Scientist: The surface this minibinder covers is a helix, a loop and a strand edge on RsmD, a bacterial 16S rRNA methyltransferase.

The target is: MRVIGGSARGRQLKAKLPPSVRPTTDFAREAIFSMLESRGGLADLVVADLCCGSGAMGIEAMSRGARKVYFIDADPACLAAVRTNLEPLRLEGEALYVRATLPIWSPPGDLDLVLADPPYGPLDVASVLRGVRAERVVVENDRHVDAPSGWLVTKTKRYGTTLVTMLEPAPEQDA

The starting binder is: MIYAVKNIGDYSIVKVDPKVMSKEEIAELVAEFIDEYDYKLVDAKRDKDGNLVFIFKPKTEEEKSQ

Predicted starting complex, target first:
Amino acid sequence: MRVIGGSARGRQLKAKLPPSVRPTTDFAREAIFSMLESRGGLADLVVADLCCGSGAMGIEAMSRGARKVYFIDADPACLAAVRTNLEPLRLEGEALYVRATLPIWSPPGDLDLVLADPPYGPLDVASVLRGVRAERVVVENDRHVDAPSGWLVTKTKRYGTTLVTMLEPAPEQDA
Amino acid sequence: MIYAVKNIGDYSIVKVDPKVMSKEEIAELVAEFIDEYDYKLVDAKRDKDGNLVFIFKPKTEEEKSQ
């Protein structure tokens, strides 16, 4: 697994993951970040990597200039793996490590981007996004994502068995 | 947040919430920066919110051999 673009392009992410963690494929990650680059890129964004696993998604965002990335996972072994992958890269920006069981975590403020690669099963996109204020959400999974209340699906693309769904806030979500 | 890391120039600033990380976990984290990432601890302080703040700088090549 490697960083695909940005200042750490080509660097290897070698940390061992818990057996229960399935890493994002290089292909899916390349596709996601290609879409994000066509939509203004990652520079100076505040990003959350939900259920971050190895941190490959959030690390990619940092390599591409994200100012701040929240790495959220319930498993401290995953957070340790992120640290092992990220610290040798010496990327600028701020990494915030959060041990939390979704959907209970809410960010302390507005986000520019949420990256979610939830494990297959009961994780509900609506629950994950409850209380979240973000300009854009990208969900990577293997099934159709219905837009939760307050959100619009703006793009869905299939890459092999992986579905990538992009969401944005609905125009009249605020009172 | 358990902890945050921000790199500025040659410095790495590590902020830890002692209410959610144990003393043992904090010590292991500091040791990891020193031993695995070849940093030296330059300063340690508490900020206005009660967080522990560790300031690291990379070891020189001479320091790595010691």

Colleague: Every structure and outcome here is computed by a predictive model, not measured. The binder's first strand pairs with target A95 and Y97, its helix meets target R83 and E87, and its Y39 reaches target R90 in the loop. The binder has 66 residues, so higher numbers always belong to the target.

Scientist: The first step makes binder swaps Y3E and V20T. Y3 hydrogen-bonds to R83 and lies against R83 and Y97, while loop residue V20 has no lasting contact. Is complex formation favoured or disfavoured?

Colleague: Strongly disfavoured, in the prediction. No reliable pose emerges. Lost aromatic packing is a plausible cause, though the swaps aren't separated.

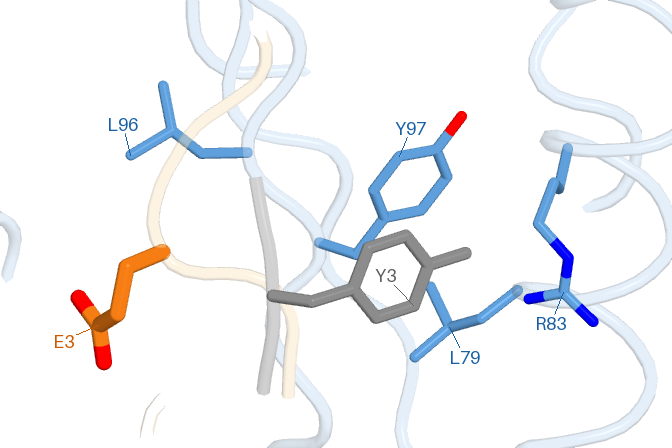
Y3E laid onto the earlier pose, with the old side chain gray, the new one orange, and target L79, R83, L96 and Y97 blue. The close-ups each come from a single predicted structure, whose polar contacts are dashed; a bond that most other predictions lack is treated as absent in the text.

Scientist: From the start again, take Y3F, Y37W and Y39F. Y3 hydrogen-bonds to R83, helix residue Y37 to R83's backbone, and third-strand Y39 to R90. Are these beneficial for engagement?

Colleague: No, they are predicted to be detrimental. F3 keeps its packing, W37 spreads over R83, T84, E87 and P88, and F39 meets E87. All three side-chain hydrogen bonds vanish, which may outweigh the added packing.

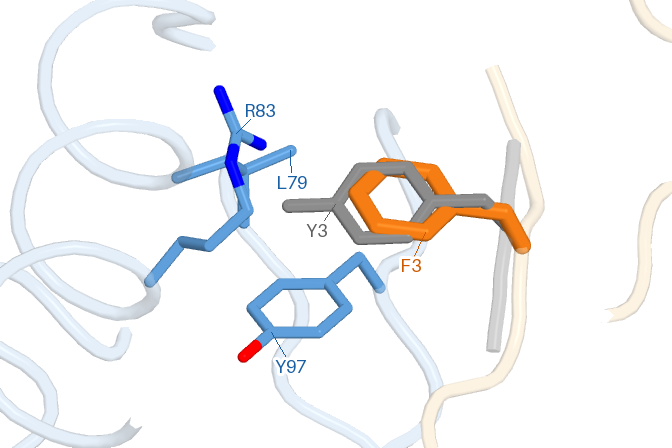
Y3F beside target L79, R83 and Y97.

Scientist: Y3E now comes with K6I, replacing the ring against R83 and Y97 and the lysine against E94. Is binding tightened or loosened?

Colleague: Greatly loosened, by the look of the model, with no dependable placement. Both variants carrying E3 behave alike, which casts suspicion on the glutamate.

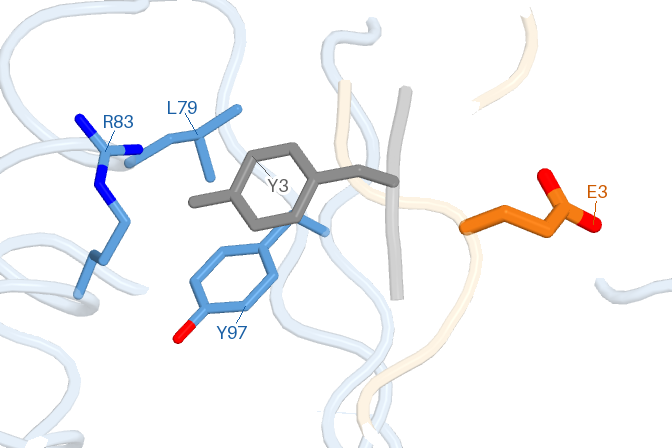
Y3E laid onto the earlier pose near target L79, R83 and Y97.

Scientist: Y39K alone replaces the tyrosine that rests on and hydrogen-bonds to R90. Does that favour the complex?

Colleague: It does in the prediction, and this becomes the running best. K39 forms a salt bridge with E87, while binder N7 and S12 take up hydrogen bonds to R90. These gains probably outweigh placing a positive charge near R90.

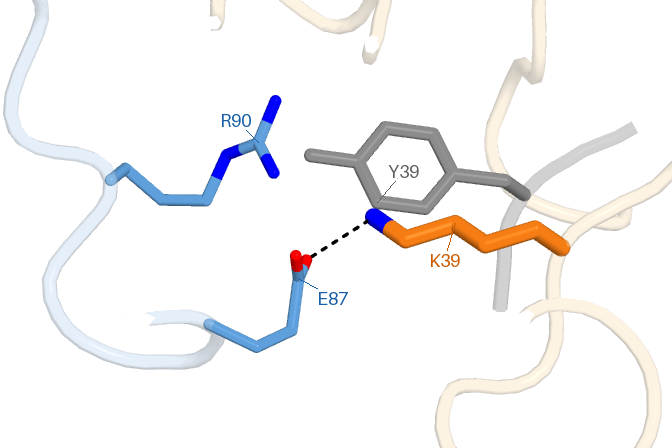
Y39K with target E87 and R90.

Scientist: On that design come Y3F and N7Y. Y3 hydrogen-bonds to R83, and N7 to R90 and the L91 backbone. Can the pair be regarded as beneficial?

Colleague: Yes, as modelled, and both join the running best. F3 retains packing and strand pairing, Y7 lies across L86, E87 and R90, and binder S12 and Y37 gain hydrogen bonds to E87 and T84, respectively. Broader coverage of the target helix may help, but neither swap earns sole credit.

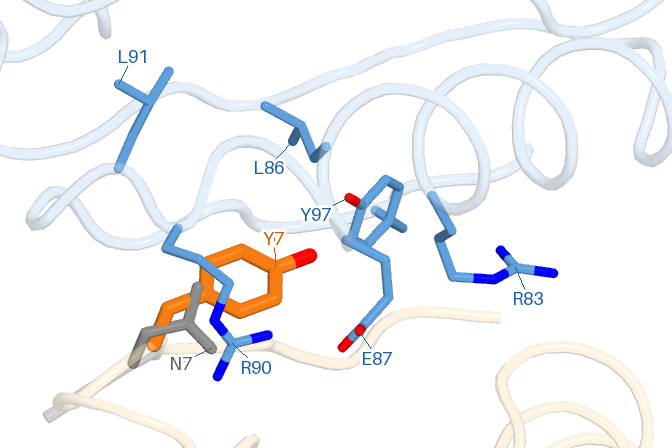
N7Y among target R83, L86, E87, R90, L91 and Y97.

Scientist: Consider Y11E with Y37F. Second-strand Y11 bonds to R90 through its backbone, while Y37 covers R83, T84 and E87 and hydrogen-bonds to T84. Tighter or looser?

Colleague: Much looser, the model suggests. E11 hardly reaches R90, and F37 keeps its packing without the bonds to T84. Either loss could contribute.

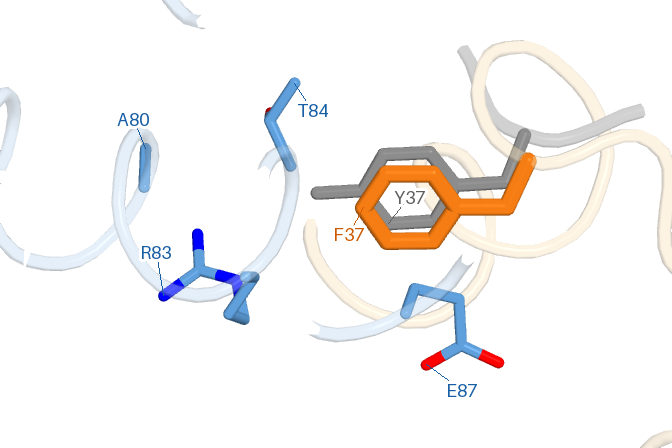
Y37F against target A80, R83, T84 and E87.

Scientist: Y7P removes the ring lying across L86, E87 and R90. Is association favoured or disfavoured?

Colleague: Predicted to be heavily disfavoured, with no trustworthy pose. Proline offers less surface and no backbone NH, which this version of the binder may tolerate poorly.

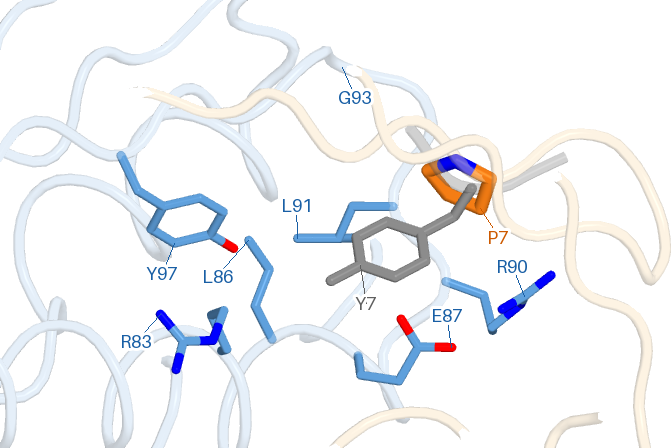
Y7P with target R83, L86, E87, R90, L91, G93 and Y97.

Scientist: Now Y7P accompanies I2M and Y37F. I2 touches V98, Y7 spans L86, E87 and R90, and Y37 hydrogen-bonds to T84. Does engagement benefit?

Colleague: Yes, computed engagement improves, and all three enter the running best. M2 pairs its backbone with Y97 and leans on R99, P7 touches R90, and F37 covers R83, T84 and E87. The altered strand pairing may accommodate proline, but the gain belongs to the combination.

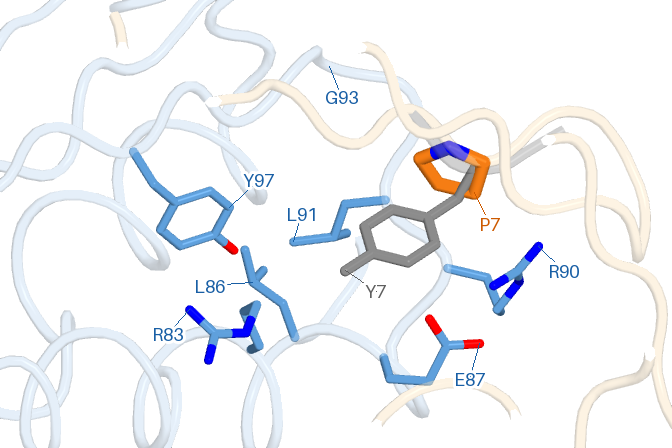
Y7P amid target R83, L86, E87, R90, L91, G93 and Y97.

Scientist: Take A4I, V5I and K39M. A4 sits against E94 and L96, V5 pairs with A95 and touches Y97, and K39 bridges to E87. Does binding tighten or loosen?

Colleague: It is expected to loosen sharply, and the binder finds no convincing position. Methionine cannot make the salt bridge, and bulkier side chains might crowd the paired strands.

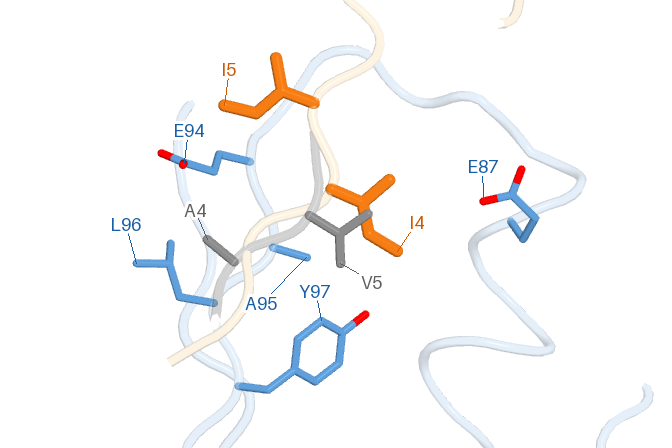
V5I and A4I laid onto the earlier pose by target E87, E94, A95, L96 and Y97.

Scientist: Y11E by itself changes the residue whose backbone bonds to R90. Is complex formation favoured?

Colleague: It is strongly disfavoured in the model, leaving no reliable pose. A backbone contact doesn't explain that sensitivity. Perhaps tyrosine supports the binder's local shape, or glutamate is repelled by neighbouring binder D10.

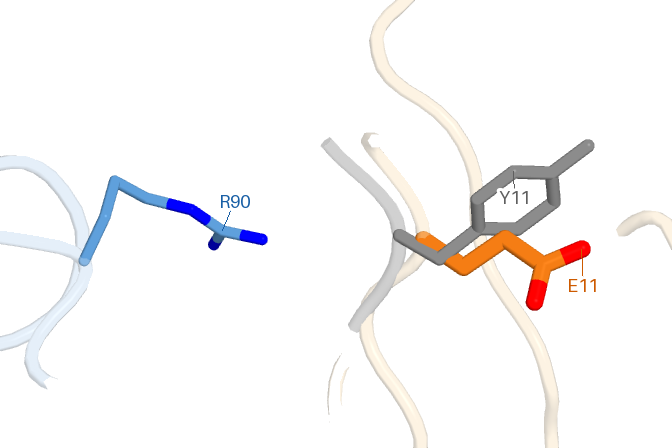
Y11E laid onto the earlier pose near target R90.

Scientist: K6M and E32R replace the lysine against E94 and the helix glutamate salt-bridged to R83. Are they beneficial?

Colleague: No, they are predicted to be very detrimental, and placement becomes uncertain. Arginine facing R83 would turn attraction into repulsion, though K6M may share the blame.

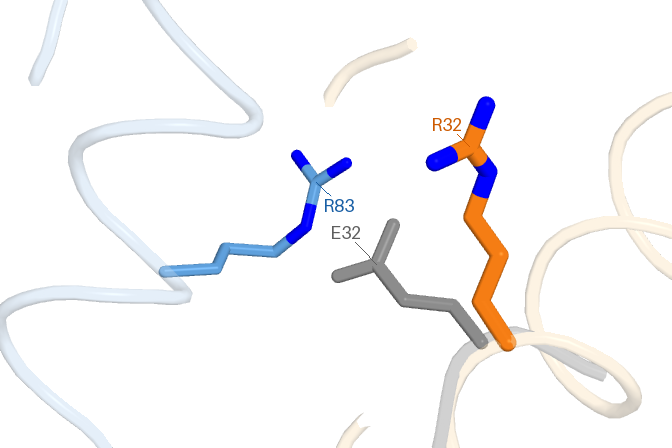
E32R laid onto the earlier pose beside target R83.

Scientist: P7Y restores tyrosine where proline touches R90, and K40R changes a third-strand residue without a stable contact. Tightened or loosened?

Colleague: Greatly loosened, going by the prediction, with no credible pose. Tyrosine served an earlier running best, so position 7 seems to depend on its surroundings, although K40R cannot be excluded.

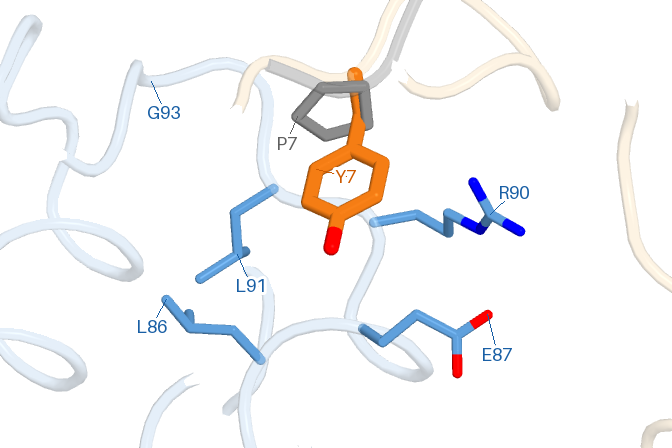
P7Y with target L86, E87, R90, L91 and G93.

Scientist: M1L and K6Y alter binder residues resting on L96 and E94, respectively. Is the complex favoured or disfavoured?

Colleague: Disfavoured, as computed. Both replacements keep those partners, and binder E25 even gains a salt bridge to R99, so the contacts don't explain the decline.

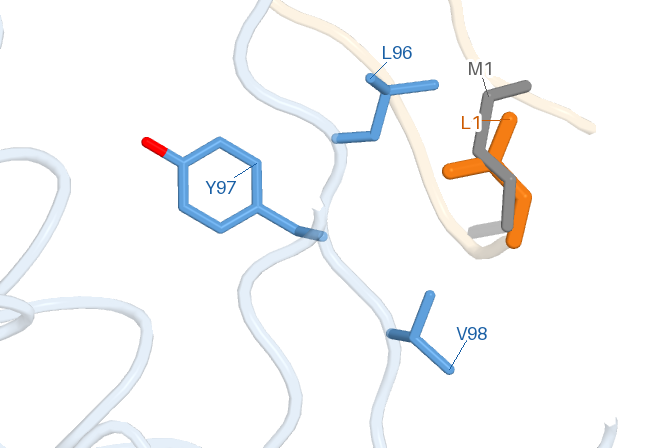
M1L beside target L96, Y97 and V98.

Scientist: What about F3M, V5L and Y11A? F3 and V5 pair with the target strand and press against Y97, while Y11's backbone holds R90. Do they help engagement?

Colleague: No, the predicted harm is large. The binder adopts another pose, where M3 and L5 have no lasting contact and binder A11's backbone bonds to target R9. The original side chains may help hold the strands in register.

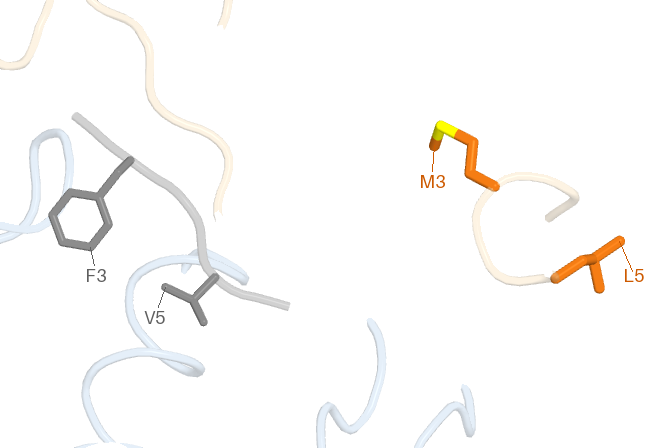
F3M and V5L, with the old binder laid onto the new pose and no target residue close enough to draw.

Scientist: Then there are F3Y, F33L and F37Y. F3 lies against R83 and Y97, helix residue F33 grazes E87, and F37 covers R83, T84 and E87. Is binding tighter or looser?

Colleague: Far looser, as modelled. The pose shifts and Y3 hydrogen-bonds to R83, but L33 and Y37 only brush that arginine, and M2 loses its pairing with Y97. One hydrogen bond apparently cannot repay the lost packing.

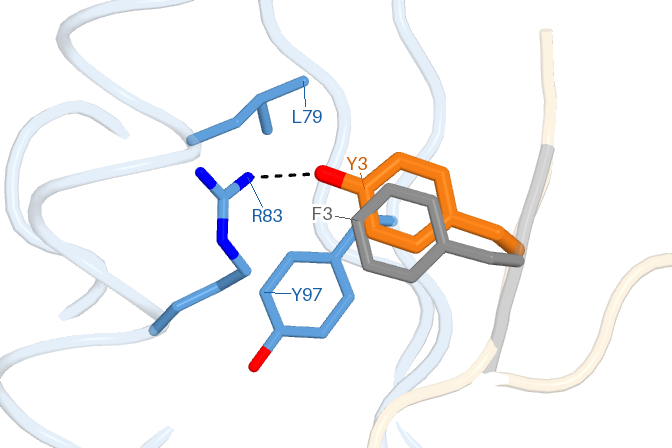
F3Y with target L79, R83 and Y97.

Scientist: P7T and L29I change the proline against R90 and the helix leucine against R83. Is formation favoured or disfavoured?

Colleague: Neither; predicted formation is about the same, and the running best stands. T7 still touches R90, while I29 scarcely reaches R83. Binder M1 pairs with R99 as M2 releases Y97, possibly an even trade.

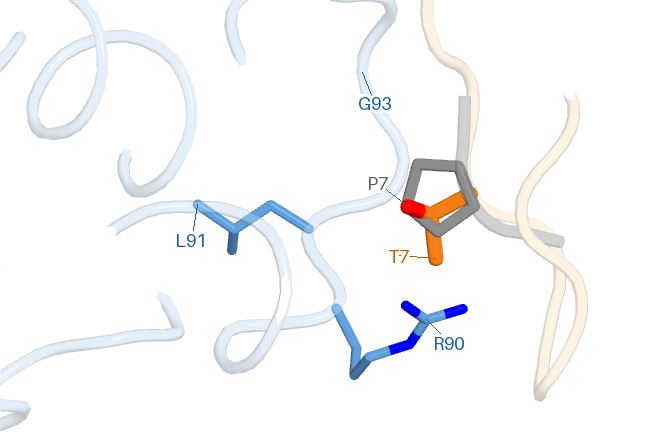
P7T near target R90, L91 and G93.

Scientist: D10E lengthens a loop residue that skims R90, and K39E reverses the charge paired with E87. Can these be considered beneficial?

Colleague: No, the model finds them detrimental. E10's backbone bonds to R90, but E39 puts a negative charge beside E87. Exchanging a salt bridge for repulsion is the likelier cause.

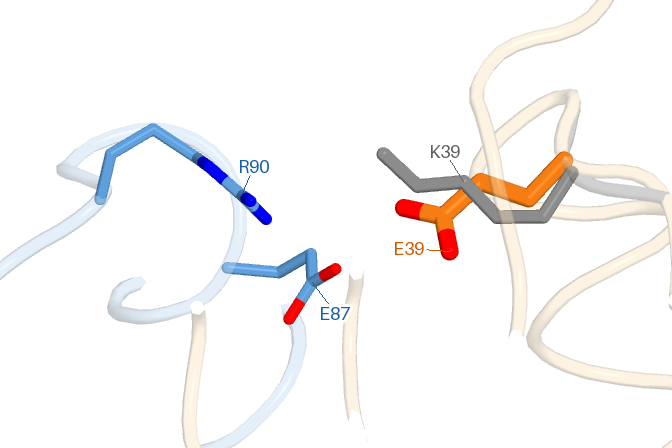
K39E with target E87 and R90.

Scientist: Which design is best overall?

Colleague: The one carrying I2M, Y3F, N7P, Y37F and Y39K relative to the start. Its interface is confidently modelled, and its predicted binding is far better.

Its sequence is: MMFAVKPIGDYSIVKVDPKVMSKEEIAELVAEFIDEFDKKLVDAKRDKDGNLVFIFKPKTEEEKSQ

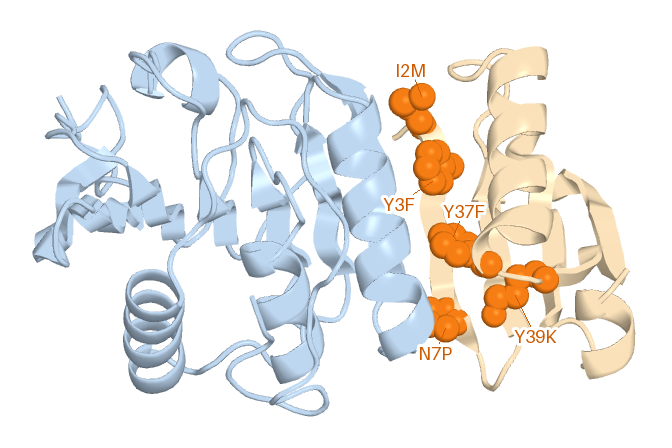
The whole final complex, with the target pale blue, the binder pale orange, and side chains that differ from the start as orange spheres.

Scientist: What does this target want from a binder?

Colleague: The predictions favour a strand paired with target A95 and Y97, carrying methionine at binder position 2, an aromatic ring at 3, and compact alanine and valine at 4 and 5. Against the target helix, they favour phenylalanine at 37, an acid at 32 for R83, and lysine at 39 for E87, the only gain traced to a single swap. Near R90, they favour keeping tyrosine at 11, with proline or threonine at 7 in the company of M2 and F37.

They argue against glutamate at 11 and, less certainly because those swaps come in groups, against glutamate at 3 or 39, arginine at 32, and extra bulk at 4 and 5. They also warn against choosing position 7 without regard to the rest of the binder.